Redesigning a nanobody against a DUF7673 protein

The target is a DUF7673 domain-containing protein from Pseudomonadales: MKTQTLTREEFIAQFIAKQEQERANCADMRKDPQACATVLWKLACGDTSGGRAASALLLSLWNNHFAANMRDVMGNLDIKHTEAVLGLLEHMGGGCWLERYLTQDQIVRVIDQWGEFHEVRRVRA

The starting nanobody, numbered sequentially along its chain, is: DVQLVESGGGSVQAGGSLRLSCAASGRYFYYLPVAWFRQAPGKEREFVVAINNIDGSPSYADSVKGRFTISVDNAKDTVYLQMNSLKPEDTAVYYCAASFLSAIPSEPDYYWGLGTQVTVSS

Co-folded model of the target and the binder:
Amino acid sequence: MKTQTLTREEFIAQFIAKQEQERANCADMRKDPQACATVLWKLACGDTSGGRAASALLLSLWNNHFAANMRDVMGNLDIKHTEAVLGLLEHMGGGCWLERYLTQDQIVRVIDQWGEFHEVRRVRA
Amino acid sequence: DVQLVESGGGSVQAGGSLRLSCAASGRYFYYLPVAWFRQAPGKEREFVVAINNIDGSPSYADSVKGRFTISVDNAKDTVYLQMNSLKPEDTAVYYCAASFLSAIPSEPDYYWGLGTQVTVSS
């Protein structure tokens, strides 16, 4: 059997097709902001670079003391979790924030593990 | 998770001053919006002042503007209410509250203290 190396163009086409299939596989989750929040929360509970990225996004959607660098977030998440970010963000704003989809205990869990790493504001009286 | 303890209430003559303290315990108090409410006998609880924990901007009820000042000491996890030019109408139990949600005037998930009595004699 001959081992074939892909041309640059063939590699790019296969890469794009794989990404499109992975996004299609997320369609049901992508429409469901509760599922998106839960998927991101589960990742945030892990001690990984993806967990750090997911936690920054989640905390920034709960409270103004936290910020997320979106290039860092999207760069440290696989397609399932970037689709979860997009599905969640469609429902943020206009008085609707993270606590609509996660419980206080879930948000506190993320603060406990990651809060210090994502704080960017301090209030002074 | 968050416990609030008010102190500094007491009796004072009209025109006097009092400073209320709200001491908080809990790692998340720093992030939460904080408010003071009061309740006079036979009346409903009424909003006094809220402070946004992000930028420190206070919002006062019209009845207390210019007389009351809210402040925060983050090193002590304590919120203060300086009450000047007190009137008999200010007589009430004063409550400190913090919200896990950002809706200060509404209270679905507020943490409440037990209150401290303020009595203003004419």

Every structure and binding change described here is a computational prediction rather than an experimental observation.

What happens when the nanobody gets glycine in place of Asn53 in CDR2 and tryptophan in place of Leu101 in CDR3? It becomes more likely to bind, by the model, and this design becomes the baseline. Leu101 rests against the target's Glu99, whereas the broad tryptophan ring also reaches Trp62, Leu98, Leu102, Thr103, Gln104 and Ile107. Glycine gives up most of Asn53's contact with target His65. Covering that partly hydrophobic patch with tryptophan seems the likelier source of the gain, though the substitutions are not tested separately.

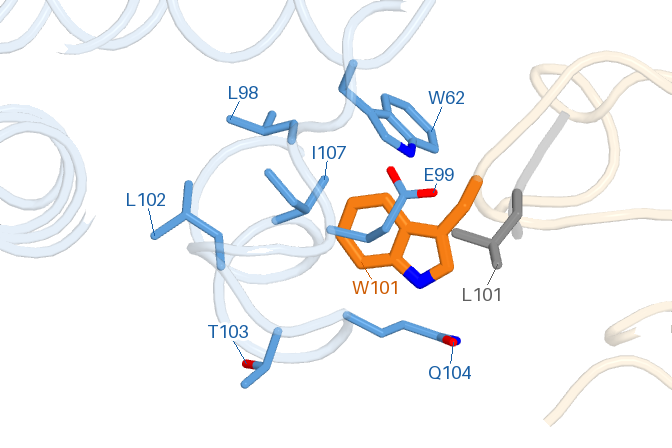
Tryptophan (orange) in place of Leu101 (gray), with target residues in blue, including Trp62, Leu98, Glu99 and Ile107. Each close-up shows one of several predicted models, with close polar atoms joined by dashes; a bond that most other predictions lack is treated as absent in the text.

How about valine in place of Tyr31 in CDR1, with phenylalanine in place of Tyr111 in CDR3? This step is a predicted loss, so the baseline stands. Valine still meets the target's Trp62 and His65, but loses the contact with Phe66 and the hydrogen bonds to Asn63 and Glu119. Phenylalanine lacks the hydroxyl needed to keep Tyr111's hydrogen bond to target Gln104. Either change could be responsible.

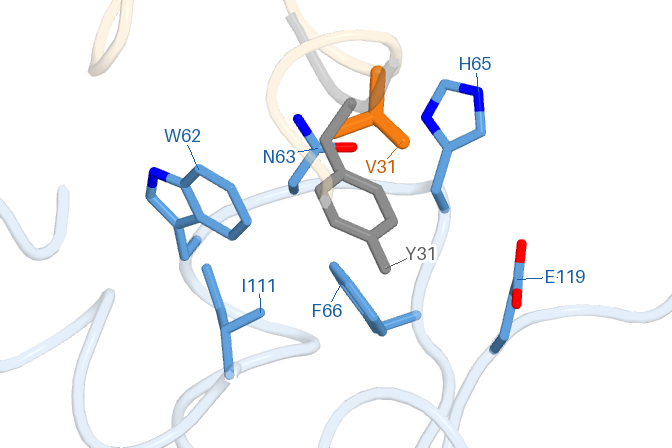
Valine in place of Tyr31, with target residues including Trp62, His65, Phe66 and Glu119.

What comes of lysine in place of Arg27 in CDR1 and tyrosine in place of Phe100 in CDR3? The model finds the design far less likely to bind, and neither is kept. In the baseline, Arg27 forms a salt bridge with the target's Asp112, while Phe100 lies against target Trp62, Gln104, Ile107 and Val108. The variant cannot be placed reliably, so there are no new contacts to inspect. Both substitutions look conservative, but lysine changes the geometry of the charged group, and tyrosine brings a hydroxyl to a largely nonpolar site.

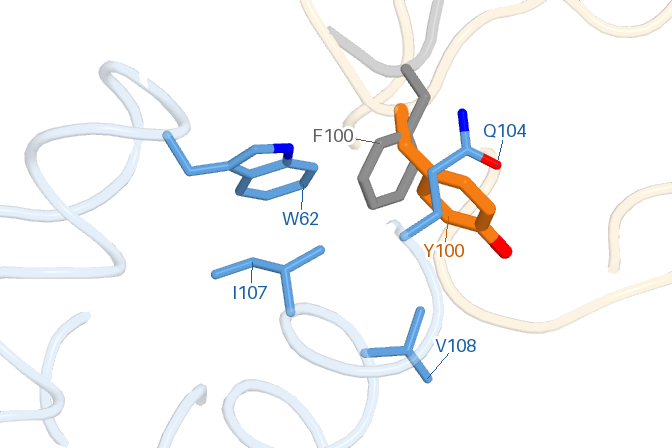
Tyrosine in place of Phe100, with the target's Trp62, Gln104, Ile107 and Val108.

And asparagine in place of Arg27, together with arginine in place of Trp101? The predicted loss is large, and the pair is dropped. No dependable arrangement of the complex emerges. Plausibly, asparagine forfeits the charge pairing with target Asp112, while a flexible, charged arginine replaces the tryptophan ring poorly beside target Leu98 and Ile107, even with acidic Glu99 nearby.

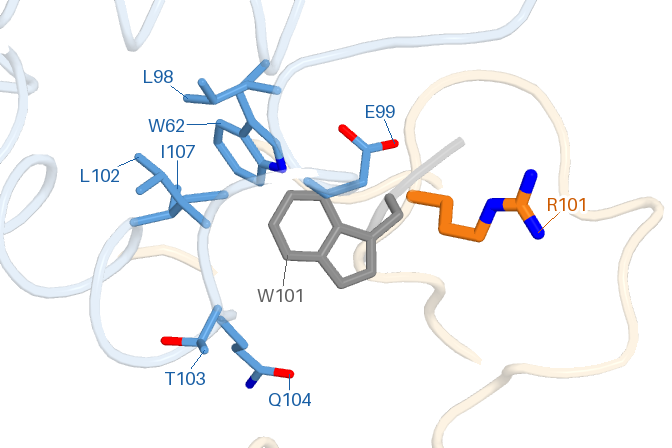
Arginine in place of Trp101, with target residues including Trp62, Leu98, Glu99 and Ile107.

How does CDR1 respond to threonine in place of Tyr30 and tryptophan in place of Leu32? Binding becomes much less likely, by the model, and the baseline is unchanged. Tyr30 normally lies against the target's His65 and Arg122, and Leu32 against its Trp62. Threonine may be too short and tryptophan too bulky, but without a trustworthy structure for the variant, these remain guesses.

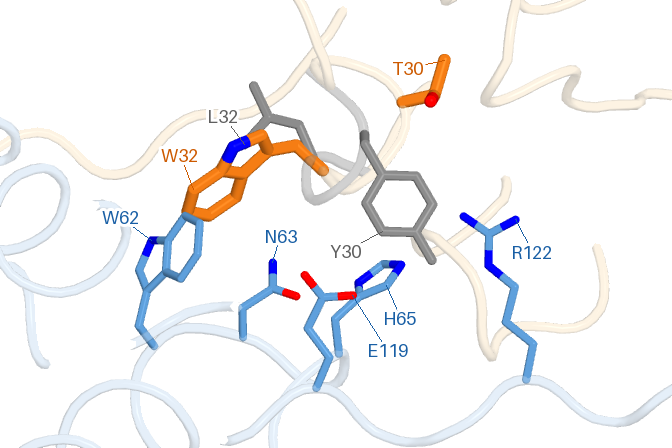
Threonine in place of Tyr30 and tryptophan in place of Leu32, overlaid on the baseline pose with target residues including Trp62, His65 and Arg122.

What about alanine in place of Tyr31 and, in CDR2, valine in place of Ile54? The result is a predicted loss, and both are set aside. Alanine keeps the backbone hydrogen bond to target Asn63 and contact with Trp62 and His65, but cannot reach Phe66 or Glu119. The nanobody's Tyr30 picks up Glu119 instead, while its Trp101 loses target Leu98. Position 54 only grazes the target with either side chain, so the missing tyrosine is the stronger suspect, as with valine at 31.

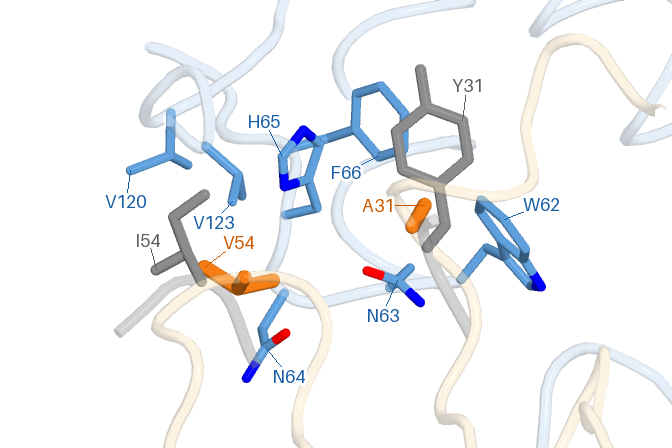
Alanine in place of Tyr31 and valine in place of Ile54, with target residues including Trp62, Asn63, Asn64, His65 and Phe66.

Where does tyrosine in place of Arg27 lead, alongside phenylalanine in place of Tyr111? To a design less likely to bind, by the model, which is not retained. Tyr27 touches the target's Ile111 and hydrogen bonds to its Asp112, but cannot form a salt bridge. The nanobody's Phe111 rests on target Gln104 without the former hydrogen bond. Both positions stay in contact, suggesting that the kind of interaction matters for at least one.

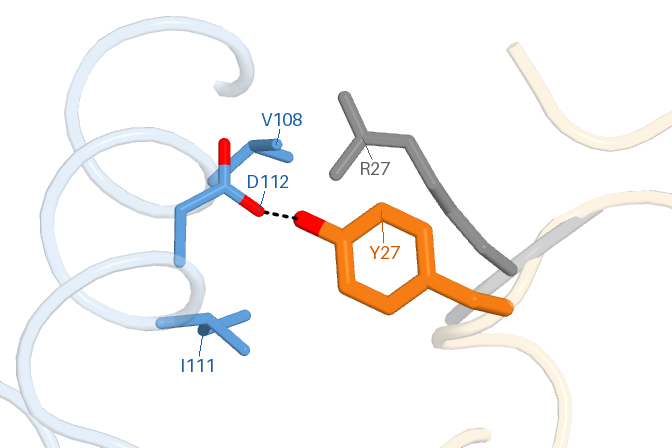
Tyrosine in place of Arg27, with the target's Val108, Ile111 and Asp112.

What follows from asparagine in place of Gly56 in CDR2 and asparagine in place of Ala103 in CDR3? A predicted gain, and both join the baseline. Neither original residue has lasting contact with the target, nor does Asn56. Asn103, however, settles against target Trp97 and hydrogen bonds to Glu99. Its amide offers polar interactions that alanine's methyl cannot, which may explain the gain, though Asn56 could contribute indirectly. Meanwhile, the nanobody's Tyr30 loses contact with target Arg122.

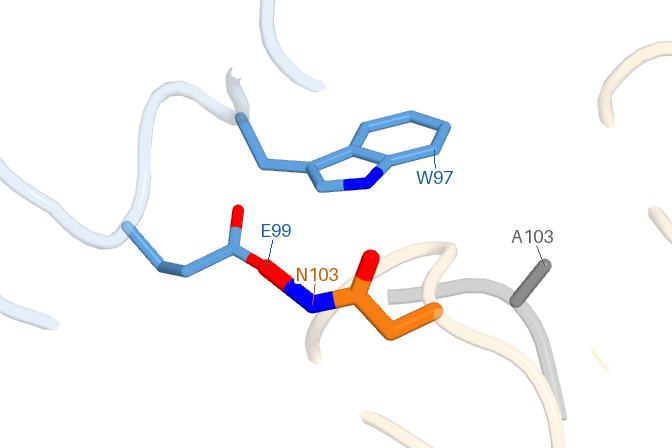
Asparagine in place of Ala103, with the earlier nanobody overlaid on the new pose beside the target's Trp97 and Glu99.

How does the design fare with asparagine back in place of Gly53 and valine in place of Phe100? It is far less likely to bind, by the model, so the baseline holds. The variant has no reliable placement on the target. Since the starting nanobody accommodates Asn53, suspicion falls on valine, which is probably too small to span target Trp62, Ile107 and Val108 as the phenyl ring does.

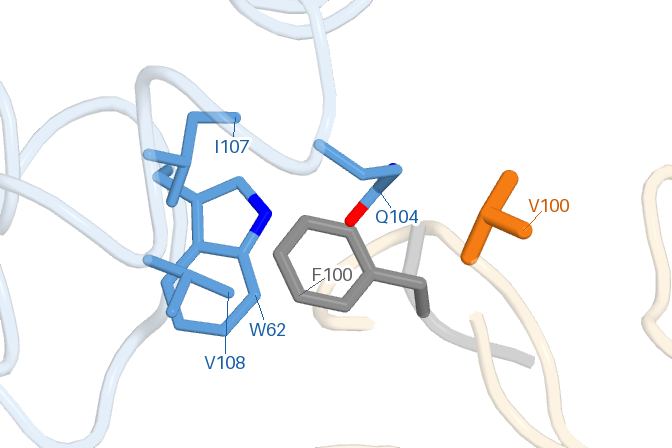
Valine in place of Phe100, with the target's Trp62, Gln104, Ile107 and Val108.

What is the effect of aspartate in place of Gly53 and glycine in place of Ser102 in CDR3? Predicted binding is about the same, and neither is adopted. Asp53 makes a backbone hydrogen bond to target Asn64, which glycine only brushes, while position 102 loses its faint contact with target Trp62. These positions may be tolerant, or small effects may cancel.

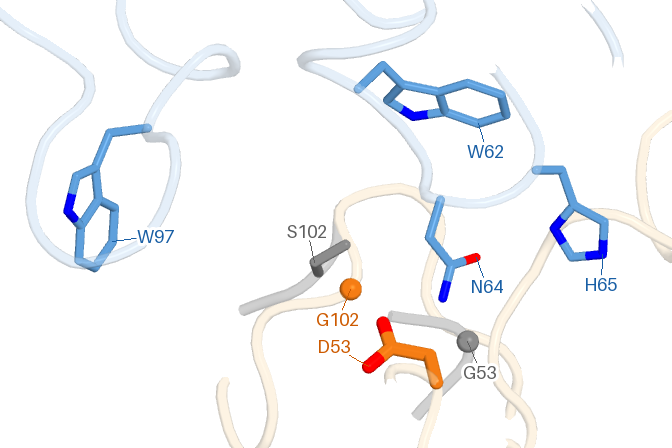
Aspartate in place of Gly53 and glycine in place of Ser102, with the target's Trp62, Asn64, His65 and Trp97.

What about serine in place of Asn52 in CDR2 and aspartate in place of Pro108 in CDR3? The model rates this design more likely to bind, making it the new baseline. Neither position holds a consistent contact with the target before or after, although the nanobody's Tyr30 returns to target Arg122. Direct contacts do not explain the gain. A change in loop shape is possible, since proline constrains the backbone.

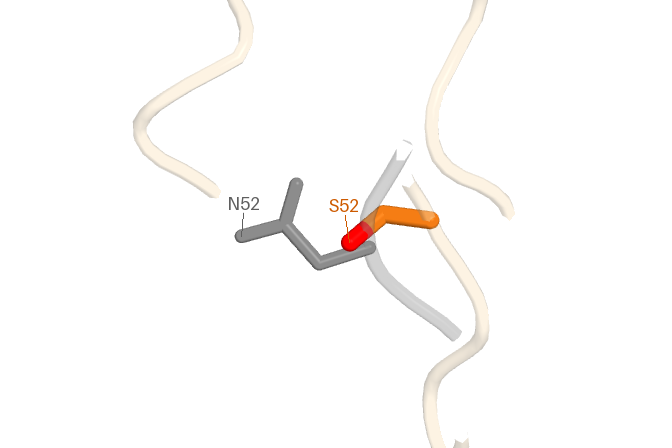
Serine in place of Asn52, with no target residue near enough to be shown.

What happens with leucine in place of Tyr30 and glutamate in place of Asp109 in CDR3? This step brings a large predicted loss and is discarded. Where tyrosine lies against target Arg122, leucine only skims His65, Arg122 and Arg124. The nanobody's Tyr28 also loses its hydrogen bond to target Asp112, and its Ile54 loses packing with target His65 and Val120. Position 109 stays off the interface, so the disturbance more plausibly begins at 30.

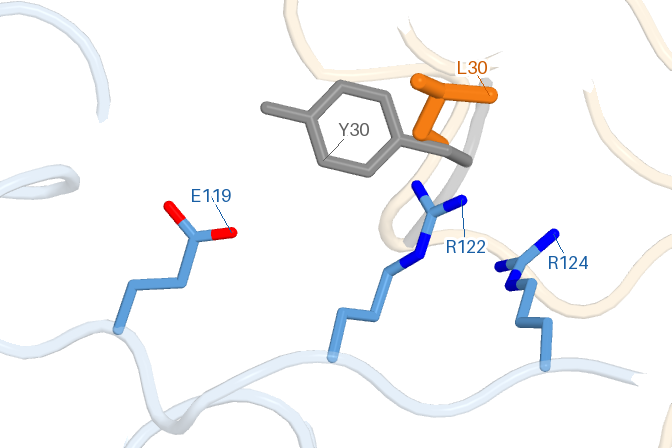
Leucine in place of Tyr30, with the target's Glu119, Arg122 and Arg124.

And lysine in place of Tyr30, with glutamate in place of Asp55 in CDR2? The prediction is essentially unchanged, as is the baseline. Lysine exchanges the contact with target Arg122 for a salt bridge to Glu119, while position 55 remains uninvolved. Elsewhere, the nanobody's Tyr28 moves its hydrogen bond from target Asp112 to Gln104, and its Asn103 loses one to the backbone of target Cys96. The new charge pair may offset the losses in a way leucine cannot.

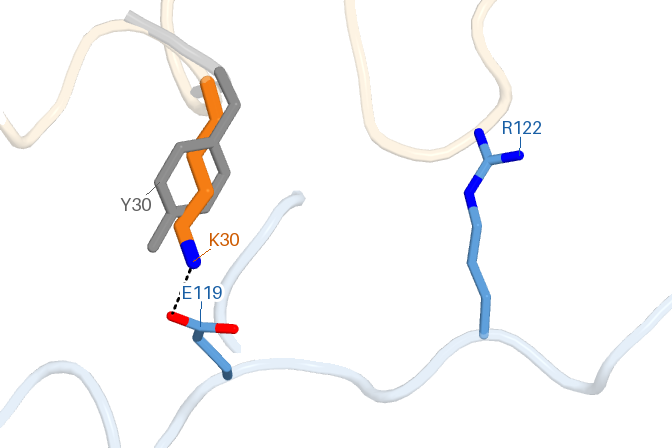
Lysine in place of Tyr30, with the target's Glu119 and Arg122.

What results from leucine in place of Arg27 and tyrosine in place of Gly53? By the model, binding is much less likely, and neither goes forward. Leucine abandons the salt bridge to target Asp112 and merely grazes Val108. Tyr53 gains contacts with target His65 and Arg122, but neighboring Ile54 loses its hold on target Asn64 and Val120. Both the missing charge and crowding in CDR2 could contribute.

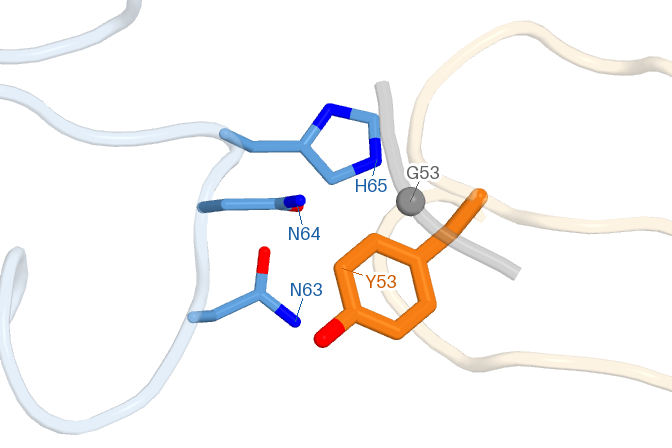
Tyrosine in place of Gly53, with the target's Asn63, Asn64 and His65.

How about methionine in place of Ile54, paired with tyrosine in place of Phe100? The predicted loss is large, and the baseline stays. Methionine keeps contact with target His65 but loses Asn64, Val120 and Arg122. Tyr100 adds a hydrogen bond to target Gln104 and trades target Ile107 for Ile111. The nanobody shifts, moving Arg27's salt bridge from target Asp112 to Glu116. Tyrosine at 100 has now fared badly with different partners, suggesting that its hydroxyl fits poorly here.

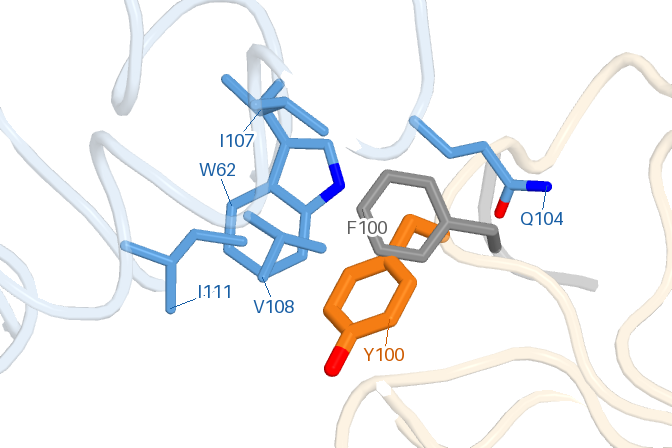
Tyrosine in place of Phe100, with the target's Trp62, Gln104, Ile107, Val108 and Ile111.

The best design overall carries Ser52, Gly53, Asn56, Trp101, Asn103 and Asp108. By the model, it is far more likely to bind than the starting nanobody, with moderate confidence in the predicted interface.

Its sequence is: DVQLVESGGGSVQAGGSLRLSCAASGRYFYYLPVAWFRQAPGKEREFVVAISGIDNSPSYADSVKGRFTISVDNAKDTVYLQMNSLKPEDTAVYYCAASFWSNIPSEDDYYWGLGTQVTVSS

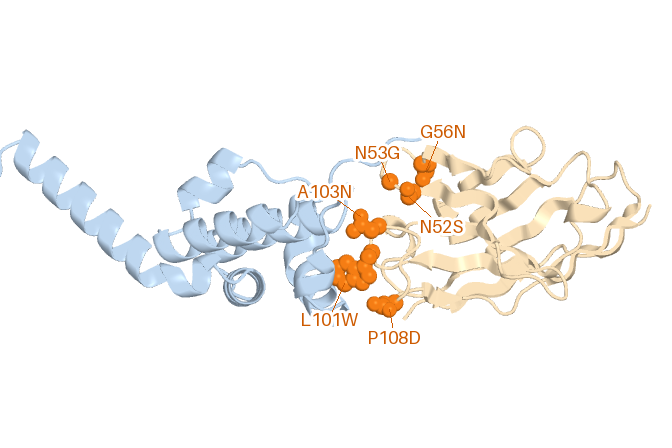
The final complex, with the target in pale blue, the nanobody in pale orange and side chains that differ from the start as orange spheres.

So what does this target want from a binder? Because substitutions come in pairs, individual preferences are inferences. The predictions favor large aromatic residues in CDR3, Phe100 and Trp101, covering the hydrophobic surface around target Trp62 and Ile107. Nearby, they favor a polar Asn103, which in the final design rests on target Trp97 and hydrogen bonds to the backbone of Gly95 and Cys96, and a Tyr111 whose hydroxyl reaches target Gln104.

In CDR1, the favored designs keep Arg27 and Tyr28 against target Asp112, and Tyr31 reaching target Phe66 and Glu119. Position 30 appears to suit tyrosine or a salt-bridging lysine. In CDR2, a small residue at 53 beside Ile54 does well. The predictions argue against replacing Arg27, shrinking Tyr31, putting threonine or leucine at 30, adding bulk at 32, placing arginine at 101, or exchanging Phe100 for valine or even tyrosine.